# Nanobody variants against a Sutterella HigA antidote protein

The target, a HigA family addiction module antidote protein from Sutterella: MAQQNKGKGRSRRSGSGSTKGQNTLQHPGAVLAQILEDTPTALAAKWFSLSEAELLAVLEGRAPMTAAMAQQAGAVFGTGSAPWLEMQSAWDAAHAETNAPQH

The starting nanobody (VHH): QWQLVESGGGLVQAGGSLRLSCTASGFQGIYVIMGWYRQTAGNEREWVAFIYNAGPASYADSVKGRFTISRDNAKNTVYLQMNSLKPEDTAVYYCAAKELALIRGILVVNRYWGQGTPVTVSS

The two are predicted to dock like this:
């Protein structure tokens, strides 16, 4: 199946100070929410050694995915922790830039 | 490109057993999460069991203790052993998969469905 990507953004830009790619950024909790869509929240919270409230905060992007949580997600889903940590780091960088006062 | 092929459905008497199989092919992702849903006429599709890459399984309360999900990663196949079947287990059973594709440092979740395999449990 052939796919045409019109306006393919192959131009690599130094992205510091810009949020132009923000709509491609996801909090790692959003990806986790897609995976856990049908898993009972109480069960998923036990896998992560969290309360349900703590898990929901991460799934909703209100709290960061910690390194410990990234390790557990990596183990349970077979991804390793690195992709989860990289997503959180990118999220943090984008949001620190957006709200950081630099006068 | 993903294809999920279910087999093992059929007609069985209450108290009997069936084993469903689902084989995945053509996936490009690094990691696979597979499981089963079922659907009765006029109702929403409900989850039955999932098995995750590292081996934990989750079961709907209605099937715990009777159904066992397992996997053979070498064959990209999951099995659902259904024991002590009841008439209310009558449904079309769908294999489902979630592919975790790593694309330029970002995890993307893709979801796939099989065509379904009917299970009828007669009393």
């Amino acid at each position: 199946m052939a796919q045409q990507n019109k306006g393919k953004g192959r131009s690599r830009r130094s992205g510091s100070g810009s949020t132009k790619g923000q709509n491609t950024l996801q909090h790692p909790g959003a990806v986790l929410a897609q995976i856990l869509e049908d898993t009972p929240t109480a069960l998923a919270a036990k896998w992560f050694s969290l309360s349900e409230a703590e898990l929901l905060a991460v799934l909703e992007g209100r709290a960061p995915m910690t390194a410990a949580m990234a390790q557990q997600a990596g183990a349970v889903f077979g991804t390793g922790s690195a992709p989860w940590l990289e997503m959180q780091s990118a999220w943090d960088a984008a949001h620190a830039e957006t709200n950081a006062p630099q006068h | 490109q993903w294809q999920l092929v279910e087999s093992g459905g059929g007609l069985v008497q209450a108290g009997g057993s069936l084993r469903l199989s689902c084989t995945a092919s053509g996936f490009q992702g690094i990691y696979v999460i597979m499981g089963w849903y079922r659907q009765t006429a006029g109702n929403e599709r409900e989850w039955v069991a999932f098995i995750y890459n590292a081996g934990p399984a989750s079961y709907a309360d209605s099937v715990k203790g009777r159904f066992t999900i397992s996997r053979d990663n070498a064959k990209n196949t999951v099995y659902l052993q259904m024991n002590s079947l009841k008439p209310e287990d009558t449904a079309v059973y769908y294999c489902a998969a979630k592919e975790l594709a790593l694309i330029r440092g970002i995890l993307v979740v893709n979801r796939y469905w099989g065509q379904g395999t009917p299970v009828t449990v007669s009393s």

The site combined helices and loops of the target. It offered nonpolar side chains, including Ile35, Trp47, Val76, Phe77, Pro83 and Met87, alongside the acidic Glu37, Asp38 and Glu86. Numbering is sequential along each chain and follows no antibody scheme.

All structures were modelled, and the effects on binding were predicted from them, not measured.

## Lys98 to Glu

Introduced into the starting binder's CDR3, Lys98 to Glu was a predicted setback for binding. The lysine had hydrogen-bonded to the backbone of target Gln34 and Ile35, whereas glutamate, in a shifted pose, only rested against Ile35. A carboxylate cannot donate hydrogen bonds to backbone carbonyls, which probably explains the loss.

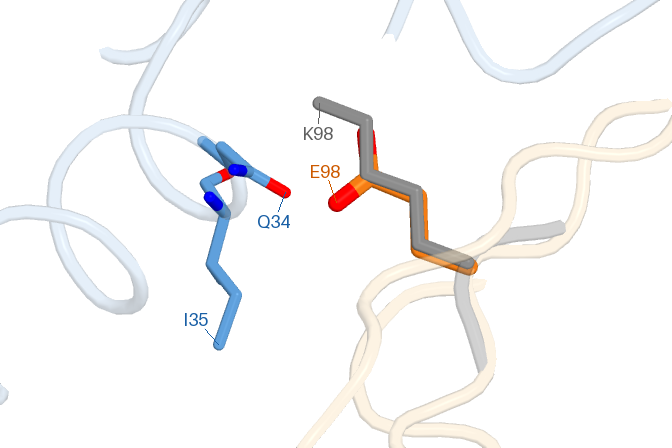
Lys98 to Glu by target Gln34 and Ile35, with the old side chain gray, the new one orange and target residues blue. Each close-up shows one of several predicted models, with close polar atoms joined by dashes; a bond that most other predictions lack is treated as absent in the text.

## Leu107 to Ser

With Leu107 to Ser in CDR3, binding was expected to decrease relative to the start. Leucine had lain against target Val31, Pro83, Trp84 and Met87, but serine only grazed Val31. The pose shifted and neighbouring binder residues found new contacts, yet serine was apparently too small and polar for this largely nonpolar patch.

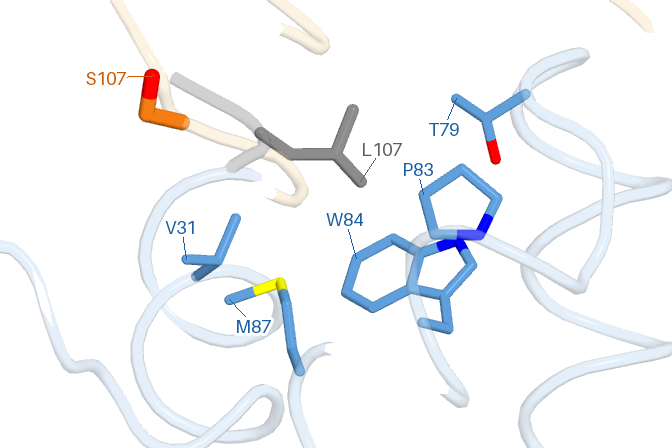
Leu107 to Ser with target Val31, Pro83, Trp84 and Met87.

## Ile33 to Val, Tyr52 to Asp, Gly105 to Arg and Val109 to Ile

Given these four replacements, the starting binder's hold was predicted to loosen. In CDR2, Tyr52 had hydrogen-bonded to target Thr39 and packed against Trp47, Val76 and Phe77, little of which aspartate retained. Binder Ala54 also lost its backbone bond to target Val76.

Val33 lost contact with target Ile35, Arg105 found no steady partner, and Ile109 kept valine's contacts. Putting a short, charged group beside nonpolar residues makes Asp52 a plausible cause, though it was not tested alone.

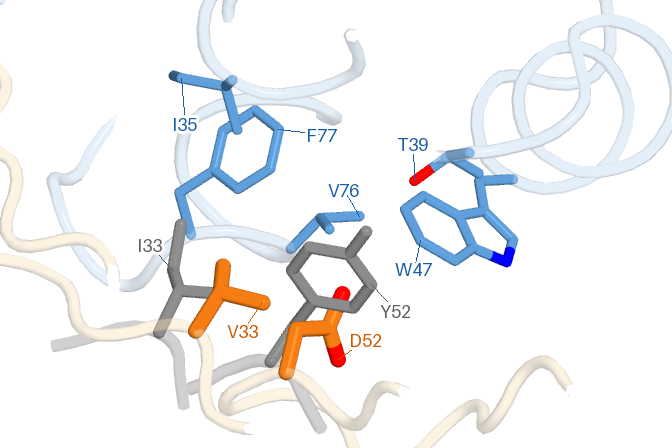
Tyr52 to Asp and Ile33 to Val with target Ile35, Thr39, Trp47, Val76 and Phe77.

## Tyr31 to Gln

Tyr31 to Gln in CDR1 produced computed binding about equivalent to the start, which remained the best design so far. Neither side chain made steady contact with the target, so there was presumably little to gain or lose.

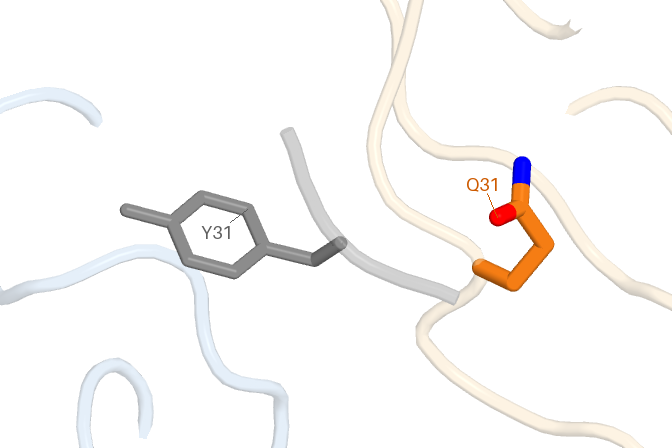
Tyr31 to Gln, with no target residue close enough to draw.

## Leu107 to Tyr

Leu107 to Tyr was a large predicted improvement and was carried forward. Tyrosine kept the packing against target Pro83 and Met87, added a hydrogen bond to Glu86, and bonded through its backbone to Gln26. Its contacts no longer included target Val31 or Trp84, and binder Leu100 left target Ile35. The ring probably covered nonpolar surface that serine could not, while placing a hydroxyl within reach of the acid.

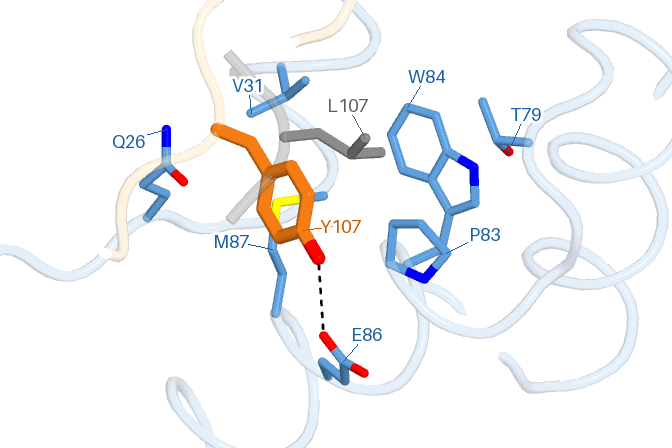
Leu107 to Tyr with target Gln26, Pro83, Glu86 and Met87.

## Ile30 to Asn, Tyr52 to Arg, Ile106 to Lys and Arg111 to His

For this mutant, binding was expected to stay level with the Tyr107 design, and nothing was carried forward. Arg52 lost the hydrogen bond to target Thr39 but still lay against Trp47, Val76 and Phe77. His111 gave up salt bridges to target Glu37 and Asp38.

Asn30 had no steady contact, position 106 moved from target Thr24 to Gln26, and binder Ile33 reached target Phe77. These effects may have been small or may have cancelled.

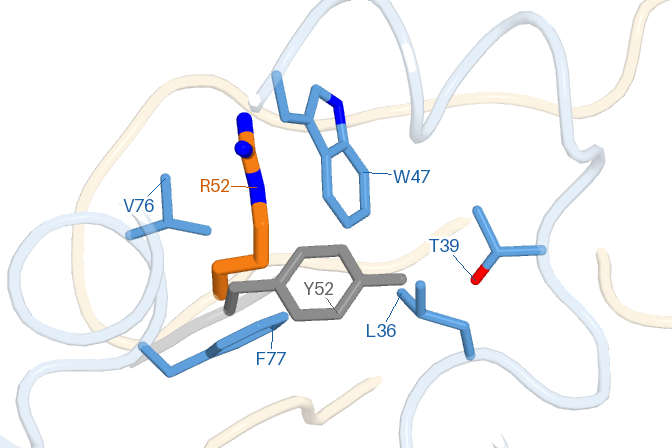
Tyr52 to Arg with target Thr39, Trp47, Val76 and Phe77.

## Val109 to Thr

With Val109 to Thr in CDR3, the modelled hold loosened relative to the Tyr107 design. Threonine kept valine's packing against target Gln34 and Ile35 and even hydrogen-bonded to Gln34. The two side chains have similar shapes, which suggests that the new bond did not repay the cost of replacing a methyl with a hydroxyl that must shed water.

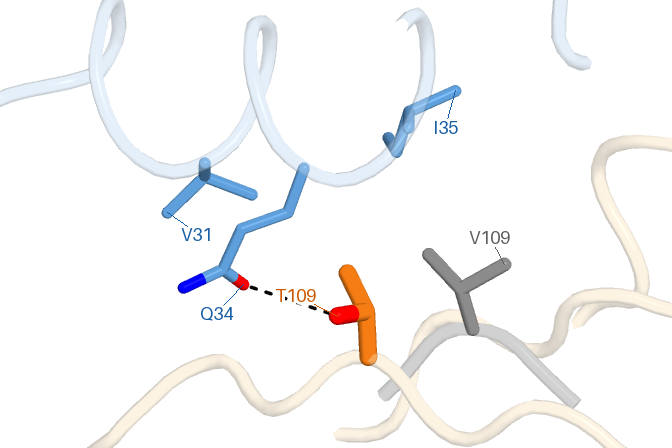
Val109 to Thr with target Val31, Gln34 and Ile35.

## Val109 to Asn

Val109 to Asn produced far looser predicted binding than the best design so far. Asparagine still met target Gln34 and Ile35, but binder Lys98 lost a salt bridge to target Glu37. A short polar amide was probably a poor partner for Ile35, and the lost bridge may have added to the cost.

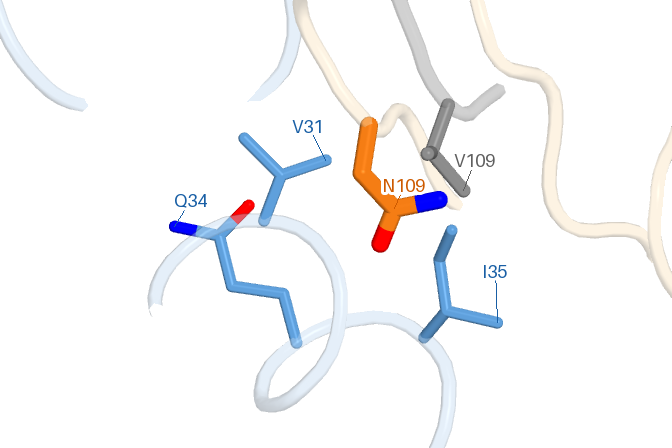
Val109 to Asn with target Val31, Gln34 and Ile35.

## Val109 to Ser

Introduced into the same design, Val109 to Ser was a large predicted setback, so valine stayed. Serine touched target Gln34 and made a backbone hydrogen bond to it, but no longer reached Ile35. Again, an added hydrogen bond did not seem to make up for lost nonpolar surface.

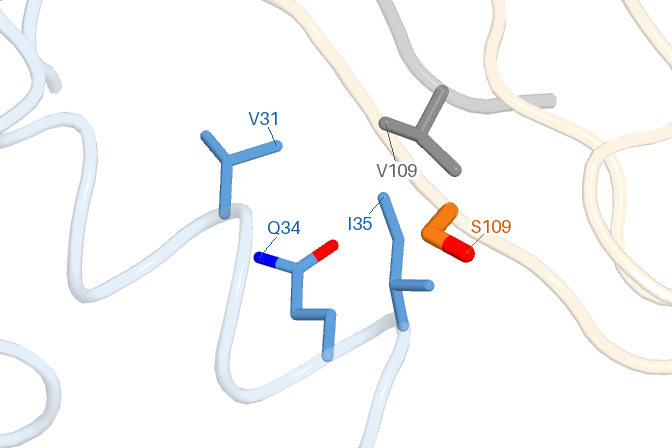
Val109 to Ser with target Val31, Gln34 and Ile35.

## Tyr31 to Ile, Ala54 to Ser, Pro56 to Lys and Arg111 to Lys

With these replacements, binding was expected to increase over the Tyr107 design, and all four were carried forward. Lys56 settled against target Trp47 and Val76, which proline had only brushed, perhaps using the long hydrocarbon part of its side chain. Ser54 preserved the backbone bond to target Val76, binder Asn53 added another, and binder Tyr52 reached target Leu36.

Ile31 stayed peripheral, Lys111 lost arginine's salt bridges, and binder Trp47 left target Pro40. A closer CDR2 fit may explain the gain, but no single replacement can be credited.

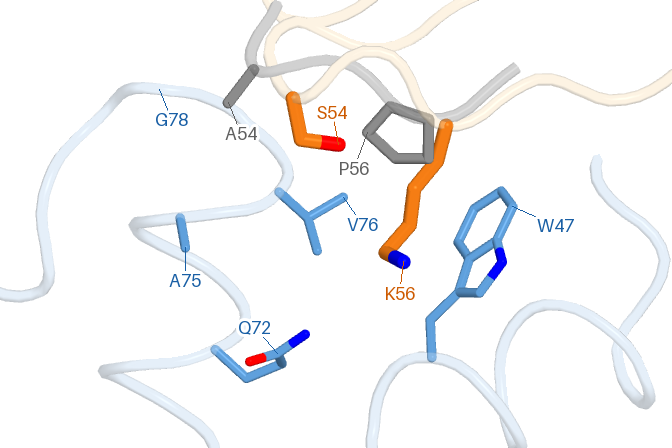
Ala54 to Ser and Pro56 to Lys with target Trp47, Ala75, Val76 and Gly78.

## Ile31 to Leu

With Ile31 to Leu, the new design's grip was predicted to hold steady, and isoleucine stayed. It had only skimmed target Phe77, and leucine had no steady contact. Binder Ile33 gained contact with target Ile35, and binder Lys111 a salt bridge to target Glu37, without evident benefit.

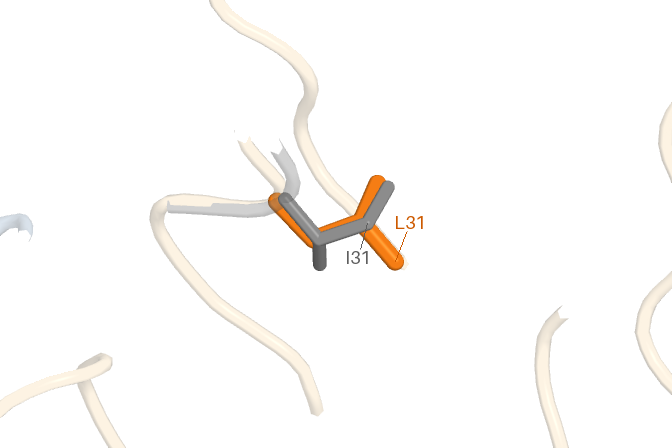
Ile31 to Leu, with no target residue close enough to draw.

## Ile30 to Pro

Ile30 to Pro produced modelled binding comparable to the best design so far and was not kept. Both residues rested against target Thr79, so proline apparently supplied similar surface. New contacts from binder Leu100 to target Thr79 and binder Lys111 to target Glu37 made no clear difference.

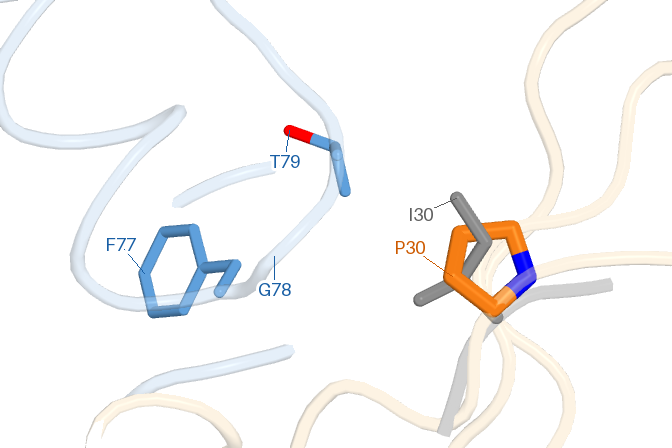
Ile30 to Pro with target Phe77, Gly78 and Thr79.

## Asn53 to His, Ser54 to Tyr, Ser58 to Met and Tyr107 to Leu

Together, these replacements were a large predicted setback. Leu107 kept target Pro83 and Met87 but lost the hydrogen bonds to Glu86 and Gln26, and His53 lost the backbone bond to target Val76. In the shifted pose, Tyr54 added packing against target Ala75 and Gly78, and Met58 against target Thr39, Pro40 and Leu43. The earlier single replacement at 107 points to the loss of tyrosine, although the CDR2 changes may have contributed.

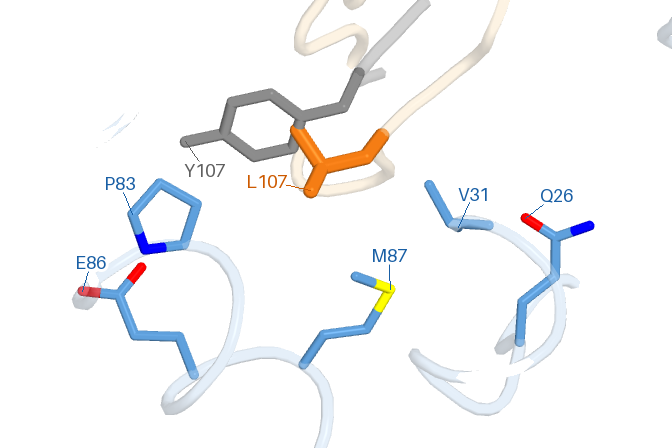
Tyr107 to Leu with target Gln26, Pro83, Glu86 and Met87.

## Tyr52 to Arg

With Tyr52 to Arg alone, binding was expected to stay level with the best design so far, which kept its tyrosine. Arginine retained target Trp47 and Val76 but lost Leu36, Phe77 and the bond to Thr39. The pose shifted, with binder Ile33 and Tyr37 gaining contacts as Phe50 and Lys56 lost them. Unlike aspartate, arginine has a long chain and a flat cationic tip, which may suit an aromatic neighbour.

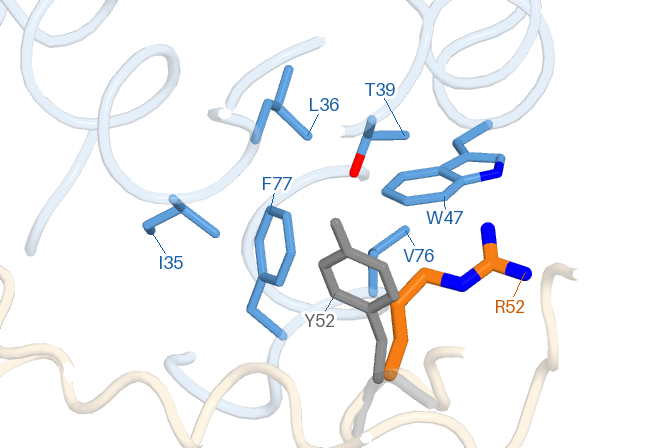
Tyr52 to Arg with target Leu36, Thr39, Trp47, Val76 and Phe77.

## Val109 to His

With Val109 to His, the computed hold was about unchanged, and valine stayed. Histidine kept target Gln34 and Ile35 and added a backbone bond to Gly21. As the pose shifted, binder Lys98 gained a salt bridge to target Asp38 but lost its bond to Gln34, among other exchanges. Polarity was therefore not always costly here, perhaps because the ring offered more packing surface or the new pose compensated.

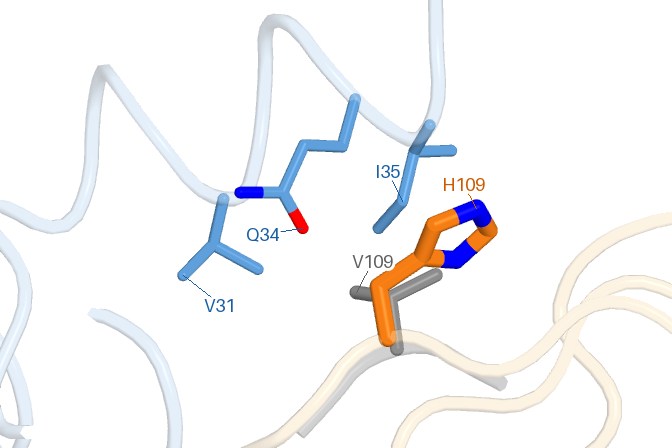
Val109 to His with target Val31, Gln34 and Ile35.

## Ile33 to Gly

Ile33 to Gly in CDR1 produced tighter predicted binding than the best design so far and was kept. Neither residue steadily touched the target, but the pose shifted. Binder Tyr37 gained a hydrogen bond to target Glu37, and binder Tyr52 packed against target Ile35 and bonded to its backbone.

In exchange, binder Phe50 left target Asp38, and binder Tyr52 and Asn53 lost contacts with target Val76. The benefit was probably indirect, with removal of the side chain letting its neighbours settle differently.

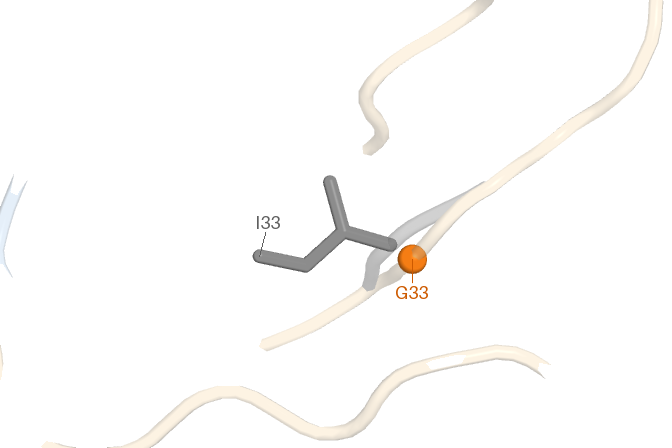
Ile33 to Gly, with no target residue close enough to draw.

## The best design and what the target favoured

The best design overall: QWQLVESGGGLVQAGGSLRLSCTASGFQGIIVGMGWYRQTAGNEREWVAFIYNSGKASYADSVKGRFTISRDNAKNTVYLQMNSLKPEDTAVYYCAAKELALIRGIYVVNKYWGQGTPVTVSS

It carried Tyr31 to Ile, Ile33 to Gly, Ala54 to Ser, Pro56 to Lys, Leu107 to Tyr and Arg111 to Lys, and was predicted to bind far better than the start.

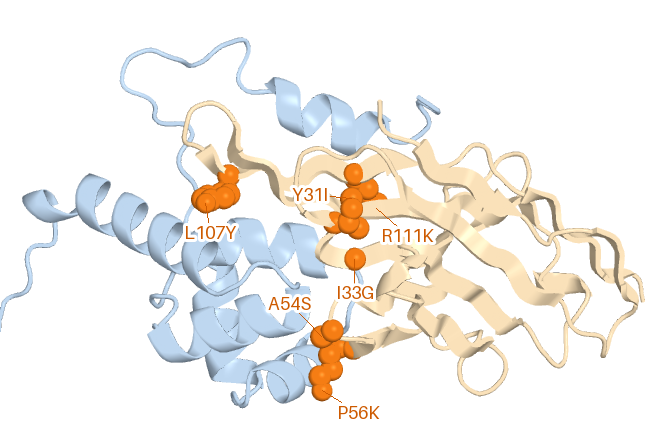
The whole complex, with the target pale blue, the binder pale orange and side chains differing from the start as orange spheres.

In CDR3, the predictions favoured tyrosine at 107, covering target Pro83 and Met87 while bonding to Glu86. They also favoured lysine at 98, donating hydrogen bonds to the target backbone at Gln34 and Ile35, and valine at 109 against those same residues, with histidine a comparable alternative.

In CDR2, they favoured a large side chain at 52, tyrosine or arginine, against the target's Trp47 patch. Ser54 and Lys56 beside target Val76 were supported only as part of a group. In CDR1, glycine was preferred to isoleucine at 33, while 30 and 31 tolerated change.

The predictions argued against glutamate at 98, serine at 107, small polar residues at 109 and, less certainly, aspartate at 52.